# Fitting a minibinder to a DUF5615 family PIN-like protein

Target, from Cytophagales (possibly a single domain): MKLLLDANLSYRLVKKLSDTFPDCLHVTRTGLPVPADDSMIWQWAKRNDYLIVTNDDDFYNLANLFGFPPNVVLLRMGNQSSSGVV

Starting minibinder, 93 residues: SPNEEIDVTISSNGKEFELRLTMRALKFLFKLLLKEKLRFTIRVRIKKGKRPGSMFLFYFLAWLFGDEDEPEGLSPEEIEELRRIAEEIARQQ

Computed backbone of the complex, before any changes:
């Protein structure tokens, strides 16, 4: 499984995962500019057959805008349930 | 814990499916969607008050993407419901 972890997820997490999933990659190792636009990351993952793992809601919105692929696993962290009154 | 429940939203082509799944059920559904080559986004809510340490994220991701068999511990009714959800997602392609 090819996993692309976005910039907000720690490089240490990627290093641990790469012992189990050798194709796991942090976005800073893609050759894209640092910082890279979310659209650049999206297009790169599409071209290279990576699944995006992120904690950034913007990638959820990008799926609606650009369509699939890539598939996305979004990890929602923090106090999201307390703000559910929107 | 494979029996803990977690809030999950699956989105495909603008349609959202809001689910409360055990971790075991989530892995089964995730593997089923990948096996069927379906296009989706999964949003997983980490519970309020839980801080996502690197160890938690590591074990969660290693569990989710691991190759282990998942059907053990799921009832036939649970499996059928998860298959029904996957079929609904497939209709959104």

The site has two parts. The binder's third strand pairs through backbone hydrogen bonds with the target strand running from Val72 to Arg76, near target Tyr60 and Phe68. The binder's second helix lies against a largely hydrophobic target patch that includes Leu13, Leu17, Phe21 and Val53.

Every structure here, and every verdict on binding, comes from computation rather than measurement. Each mutant is made from, and compared with, the best design so far, called the reference.

## Mutant 1

Problem: May I ask whether p.Arg43Ile + p.Ser54Asp + p.Phe58Leu is bad news for binding?

Solution: No, the prediction is good news, and this becomes the reference. On the third strand, Ile43 keeps arginine's packing against target Tyr60, Leu74 and Arg76 without placing a positive charge beside Arg76. On the second helix, Asp54 gains a hydrogen bond to target Ser10, and Leu58 adds target Leu13 to its contacts with Lys16 and Leu17. Any of these could contribute.

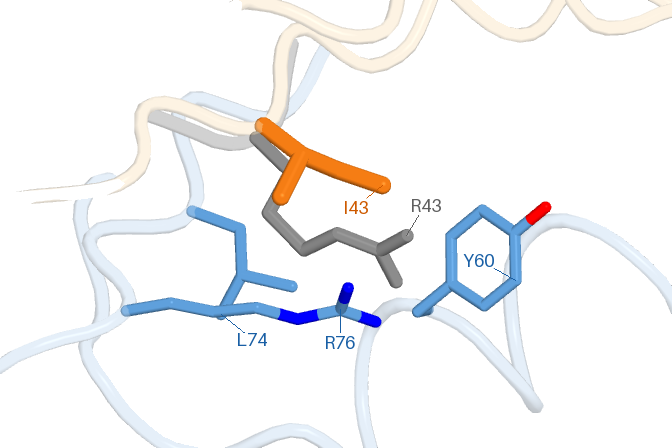
The p.Arg43Ile substitution beside target Tyr60, Leu74 and Arg76, with the old side chain gray, the new one orange and target residues blue. These views use one predicted model apiece and draw its polar contacts as dashes; some don't hold up in repeat predictions, and the text doesn't count them.

## Mutant 2

Problem: Give me a call on p.Arg45Lys + p.Leu57Ala + p.Phe65Met: keep, cut or indifferent?

Solution: Indifferent; predicted binding is flat, so the reference stays. Lys45 only grazes target Arg76, and Ala57 retains target Leu13 but loses Met77. Met65 trades target Leu51 and Val53 for Met1, so a flexible hydrophobic chain may substitute adequately for the ring.

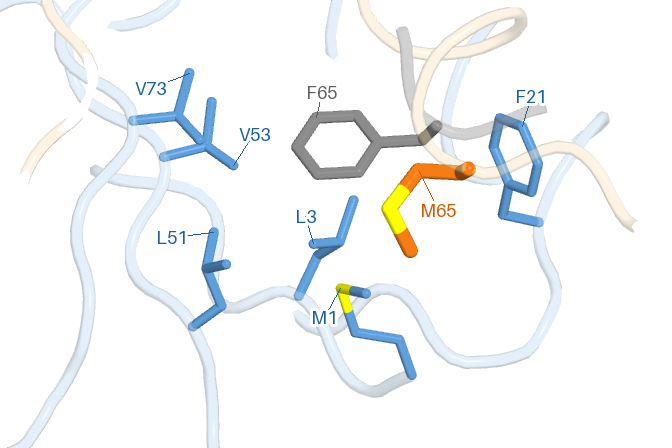
The p.Phe65Met substitution among target Met1, Leu3, Phe21, Leu51 and Val53.

## Mutant 3

Problem: Does p.Glu16Ala + p.Leu38Lys + p.Phe40Ala weaken binding?

Solution: Yes, it is predicted to, severely, and is discarded. Ala16 cannot make glutamate's hydrogen bond to target Tyr60. Binder residues 38 and 40 lose their backbone bonds to target Asn71, and residue 40 also lets go of Val72. This end of the strand pairing probably loosens, though no single substitution can be blamed.

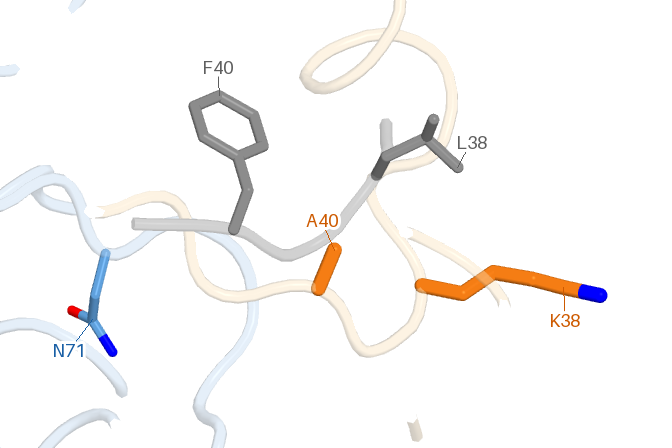
The p.Leu38Lys + p.Phe40Ala substitutions near target Asn71.

## Mutant 4

Problem: Is p.Ile46Phe a gain-of-affinity substitution?

Solution: No, predicted affinity is about the same, and Ile46 stays. At the other end of the third strand, the ring adds target Leu75 to the Met77 contact, but the backbone bonds to target Arg76 and Gly78 disappear. The gain and loss may cancel.

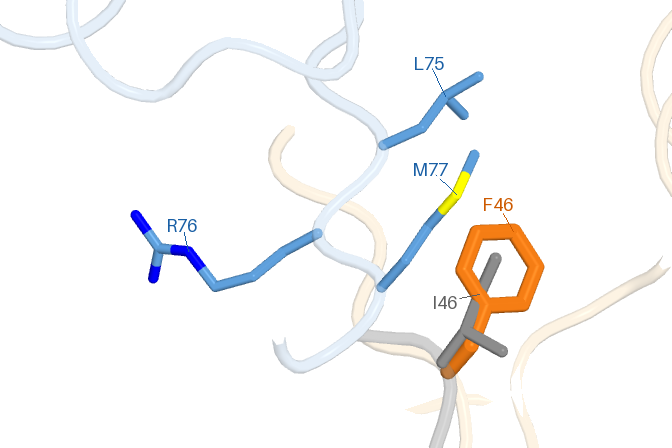
The p.Ile46Phe substitution beside target Leu75, Arg76 and Met77.

## Mutant 5

Problem: Could you tell me whether p.Phe30Leu + p.Thr41Ile + p.Ile43Arg loses or gains affinity?

Solution: Neither, by prediction, so the reference stands. On the first helix, Leu30 loses phenylalanine's packing against target Leu51 and Val73. Ile41 reaches beyond target Val72 to Tyr60 and Ala63, while the restored Arg43 forms a salt bridge with target Asp57. Arginine can apparently be accommodated here.

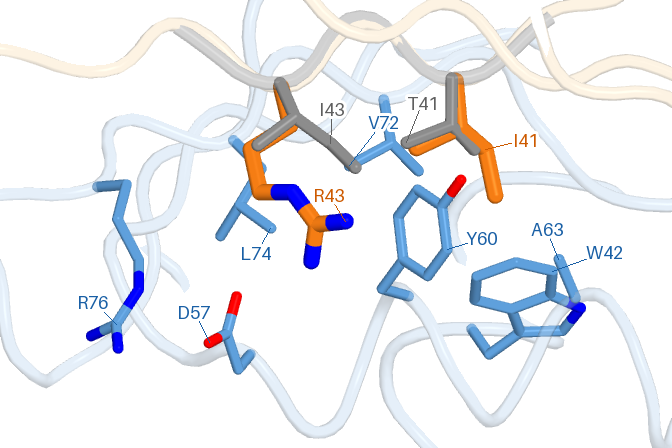
The p.Thr41Ile + p.Ile43Arg substitutions with target Asp57, Tyr60, Ala63 and Val72.

## Mutant 6

Problem: Does p.Leu34Phe + p.Leu61Phe + p.Phe65Trp make this a weaker binder?

Solution: Yes, much weaker in the model, and it is dropped. Phe34 still touches target Met1, and Phe61 adds target Leu75. Trp65 hydrogen-bonds to the target Met1 backbone and reaches Asp23, but leaves Leu51 and Val53. Three enlarged side chains may crowd the interface, although the contacts alone do not explain so large a loss.

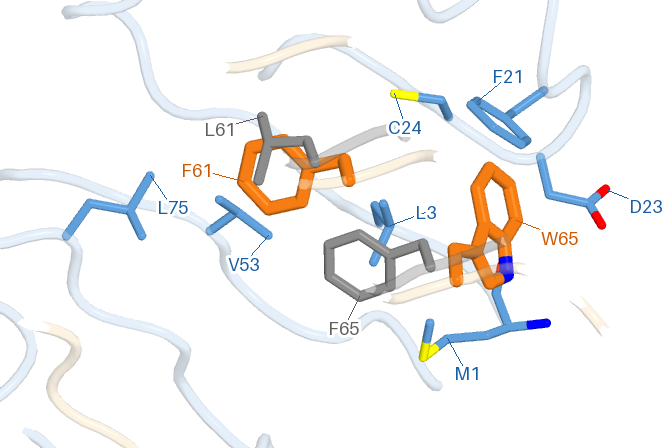
The p.Leu61Phe + p.Phe65Trp substitutions with target Met1, Phe21, Asp23, Val53 and Leu75.

## Mutant 7

Problem: May I ask whether p.Thr41Val + p.Ile43Phe + p.Leu58Thr is bad news for binding?

Solution: Yes, the prediction is bad news, so it is set aside. Val41 gains target Tyr60 and Phe68, but Phe43 loses Tyr60. Small, polar Thr58 keeps only target Lys16, plausibly leaving hydrophobic Leu13 and Leu17 poorly covered.

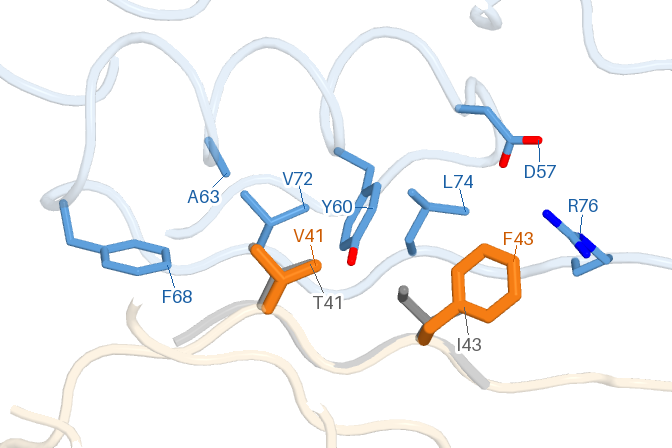
The p.Thr41Val + p.Ile43Phe substitutions near target Tyr60, Phe68, Val72 and Leu74.

## Mutant 8

Problem: Your call on p.Leu34Ile: keep, cut or indifferent?

Solution: Indifferent; computed binding is flat, and Leu34 remains. These equally sized hydrophobic residues both rest against target Met1, so branching seems to matter little at this first-helix position.

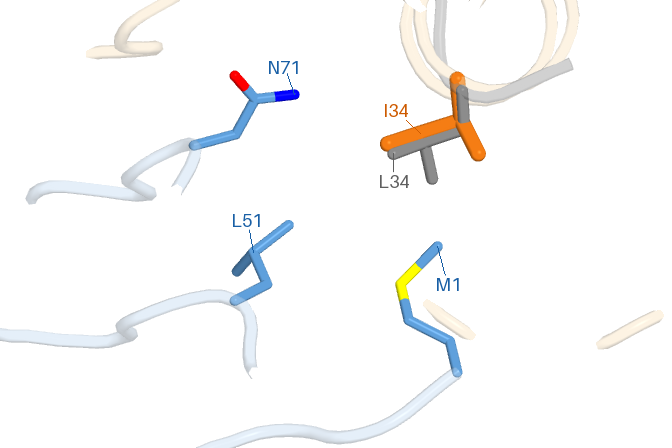
The p.Leu34Ile substitution near target Met1, Leu51 and Asn71.

## Mutant 9

Problem: Does p.Gly66Ser weaken binding?

Solution: No, predicted binding looks unaffected, and the reference is unchanged. In the loop after the second helix, glycine and serine alike merely brush target Phe21.

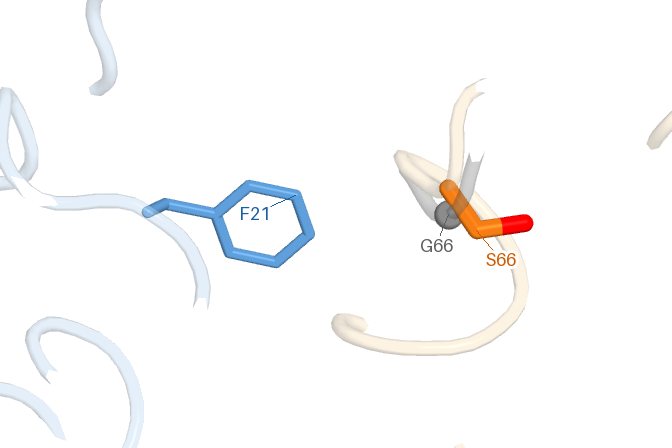
The p.Gly66Ser substitution beside target Phe21.

## Mutant 10

Problem: Is p.Leu34Phe + p.Ile43Asp + p.Ile46Asn a gain-of-affinity combination?

Solution: No, predicted affinity falls sharply, and it is rejected. The binder cannot be placed reliably, so its new contacts are unknown. The original residues packed against target Met1, Tyr60, Leu74 and Met77. Aspartate and asparagine are polar and generally poor strand formers, which may undermine the pairing. Phe34, shared with mutant 6, is also suspect.

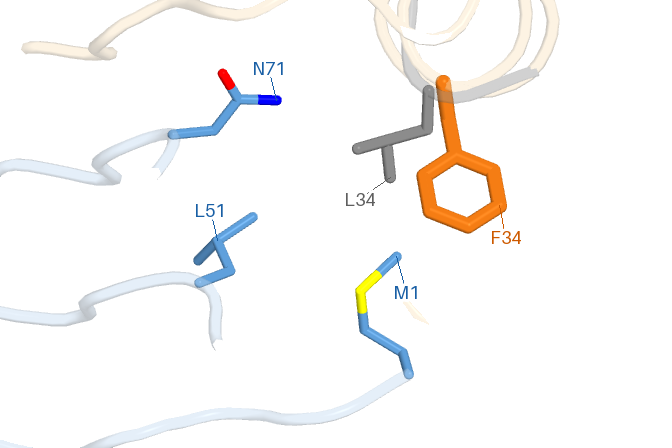
The p.Leu34Phe substitution, overlaid on the reference pose, near target Met1, Leu51 and Asn71.

## Mutant 11

Problem: Could you tell me whether p.Phe65Arg loses or gains affinity?

Solution: Neither is predicted, so Phe65 stays. Arginine keeps target Phe21 and gives up Leu3, Leu51 and Val53, forming a salt bridge with target Asp23 instead. The binder shifts, and its Asp54 loses the bond to target Ser10. The new charge pair may offset the lost packing.

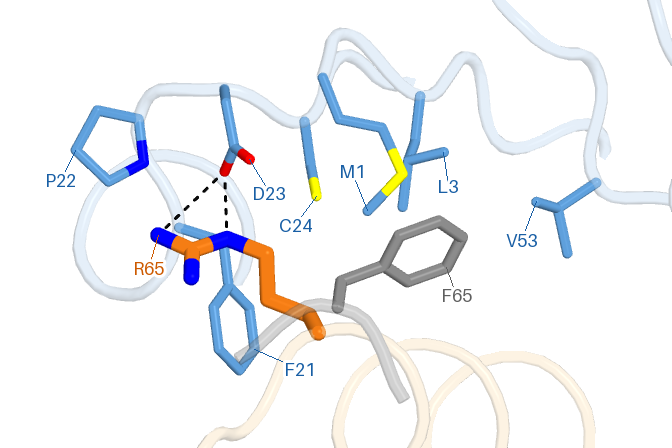
The p.Phe65Arg substitution with target Leu3, Phe21, Asp23 and Val53.

## Mutant 12

Problem: Does p.Leu34Ala + p.Arg39Lys + p.Pro52Glu make this a weaker binder?

Solution: No, modelled binding is little changed, and the reference holds. Ala34 scarcely reaches target Met1, though binder Phe30 now contacts it. In the loops, Lys39 packs against target Phe68 as arginine did, while Glu52 loses proline's contact with target Met77. These contacts appear forgiving.

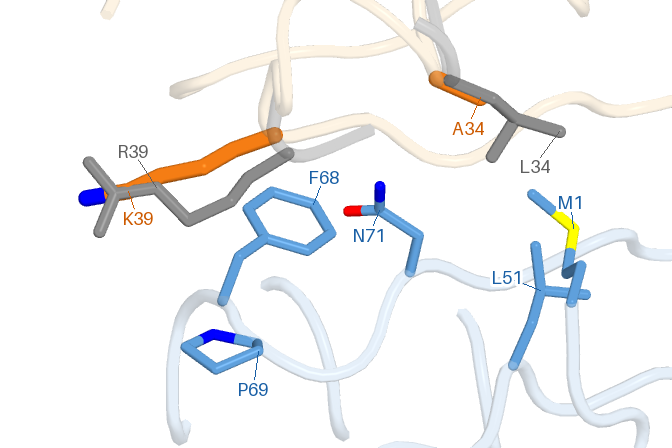
The p.Leu34Ala + p.Arg39Lys substitutions near target Met1, Phe68 and Pro69.

## Mutant 13

Problem: May I ask whether p.Ile42Phe + p.Ile43Arg + p.Asp54Phe is bad news for binding?

Solution: No, the prediction is neither good nor bad, and nothing is carried forward. Phe42 preserves the backbone pairing and adds target Val73, while Arg43 again puts positive charge near target Arg76. Phe54 exchanges the hydrogen bond to target Ser10 for packing against Arg12 and Leu13. Neither Ile43 nor Asp54 looks indispensable.

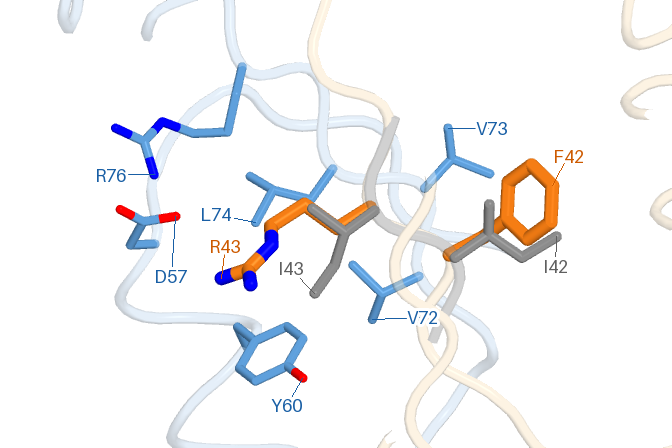
The p.Ile42Phe + p.Ile43Arg substitutions with target Tyr60, Val73, Leu74 and Arg76.

## Mutant 14

Problem: Your call on p.Glu16Leu + p.Leu61Ile + p.Leu64Gln: keep, cut or indifferent?

Solution: Cut; predicted binding worsens. As in mutant 3, binder residue 16 loses its hydrogen bond to target Tyr60. Ile61 keeps target Leu17 but misses Val53, and Gln64 loses a faint contact with target Val73. The missing bond and the thinner helix packing are both plausible causes.

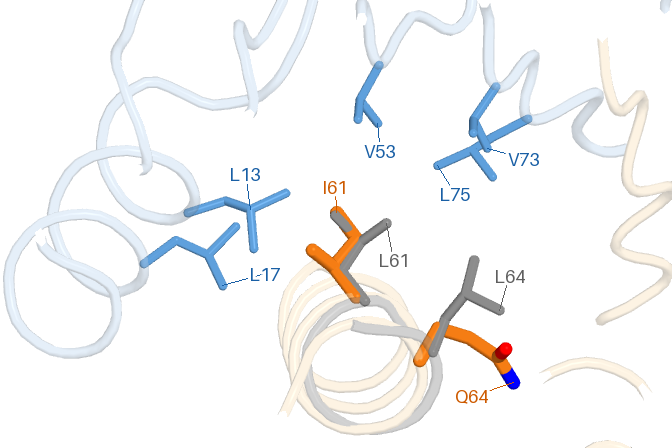
The p.Leu61Ile + p.Leu64Gln substitutions near target Leu17, Val53 and Val73.

## Mutant 15

Problem: Does p.Ser11Leu + p.Leu57Lys + p.Leu58Ile weaken binding?

Solution: No, computed binding looks unaffected, so the reference stays. On the first strand, Leu11 adds target Ala63 and Asn64 to serine's Tyr60 contact. Lys57 swaps target Leu13 and Met77 for Leu75, and Ile58 loses target Leu17. Gains on the strand may balance losses on the helix.

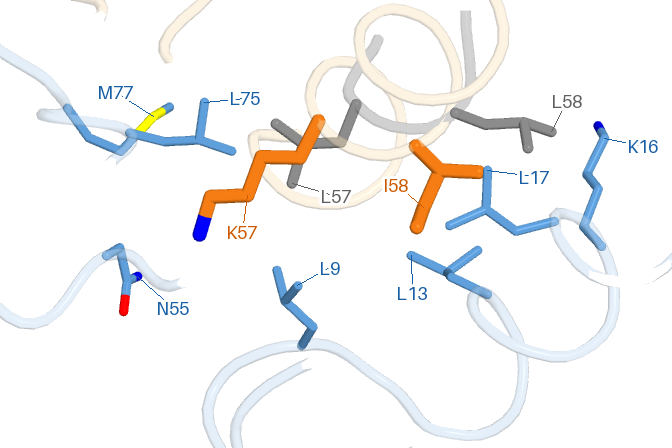
The p.Leu57Lys + p.Leu58Ile substitutions with target Leu13, Lys16, Leu17, Leu75 and Met77.

## Mutant 16

Problem: Is p.Thr41Met a gain-of-affinity substitution?

Solution: Yes, predicted affinity improves, and this becomes the reference. Threonine packed against target Val72 alone, whereas methionine also reaches Tyr60, Phe68 and Leu74. Its long, flexible, nonpolar chain probably fills this hollow better. Isoleucine and valine also gained contacts here, but their companion substitutions may have masked any benefit.

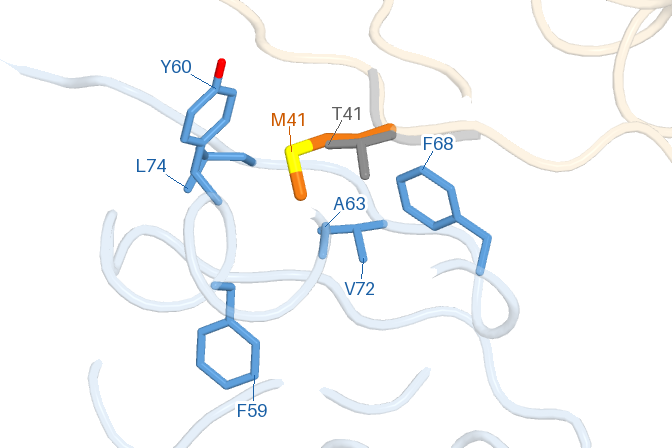
The p.Thr41Met substitution among target Tyr60, Phe68, Val72 and Leu74.

## Mutant 17

Problem: Could you tell me whether p.Ser11Leu + p.Arg45Thr + p.Ala62Leu loses or gains affinity?

Solution: It gains predicted affinity and becomes the reference. Leu11 packs against target Tyr60 and Phe68, which serine only skimmed. Thr45 replaces a like-charge encounter with neutral packing against target Arg76. Leu62 covers target Leu17, Thr20 and Phe21, where alanine hardly reached. Fuller packing and less repulsion probably help, but their shares cannot be separated.

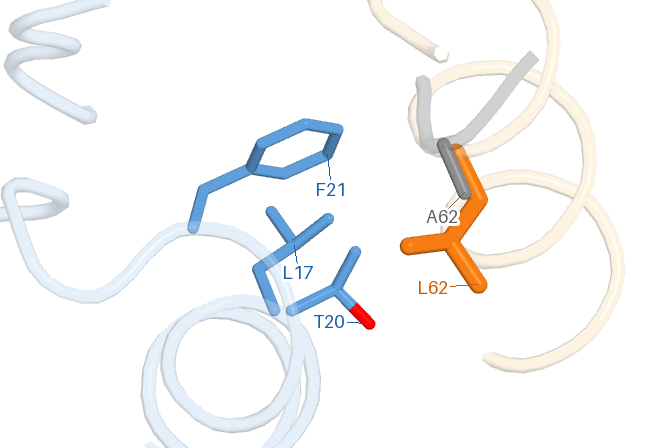
The p.Ala62Leu substitution beside target Leu17, Thr20 and Phe21.

## What this target wants from a binder

The best design is mutant 17, which also carries the substitutions of mutants 1 and 16. It has a confidently modelled interface and is predicted to bind far better than the starting design.

Final sequence: SPNEEIDVTILSNGKEFELRLTMRALKFLFKLLLKEKLRFMIIVTIKKGKRPGDMFLLYFLLWLFGDEDEPEGLSPEEIEELRRIAEEIARQQ

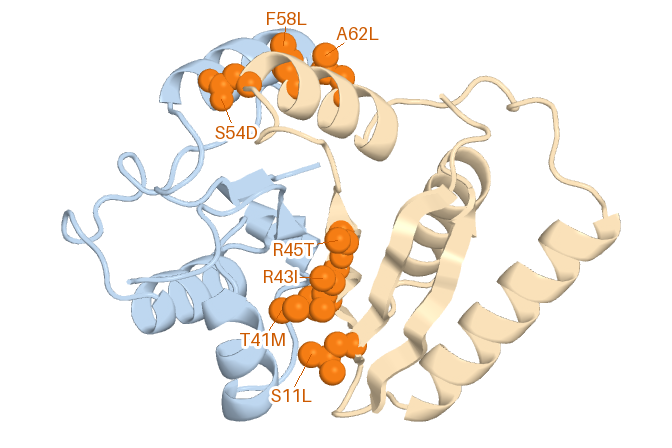
The final complex, with the target pale blue, the binder pale orange and side chains that differ from the start as orange spheres.

The predictions favor an intact strand pairing, with binder residues 38 to 46 bonding along target Asn71 to Gly78 and Phe40 retained. A long hydrophobic side chain suits binder position 41, where methionine gives the only gain isolated to one substitution. Leu11 packs nearby, and Glu16 supplies a hydrogen bond to target Tyr60. Beside target Arg76, uncharged Ile43 and Thr45 are favored, although arginine at 43 is tolerated.

On the second helix, the predictions favor leucines at 58, 61 and 62 to cover target Leu13, Leu17, Phe21 and Val53. Binder Asp54 pairs with target Ser10 and, in the final model, Arg12, but is replaceable. Binder Phe65 caps the hydrophobic patch, and methionine or arginine can stand in for it.

The predictions disfavor combinations that remove Glu16 or Phe40, put aspartate and asparagine into the pairing strand, thin the packing at 58 or 61, or introduce larger aromatics at 34, 61 and 65. Each warning comes from several substitutions made together, so none singles out one residue.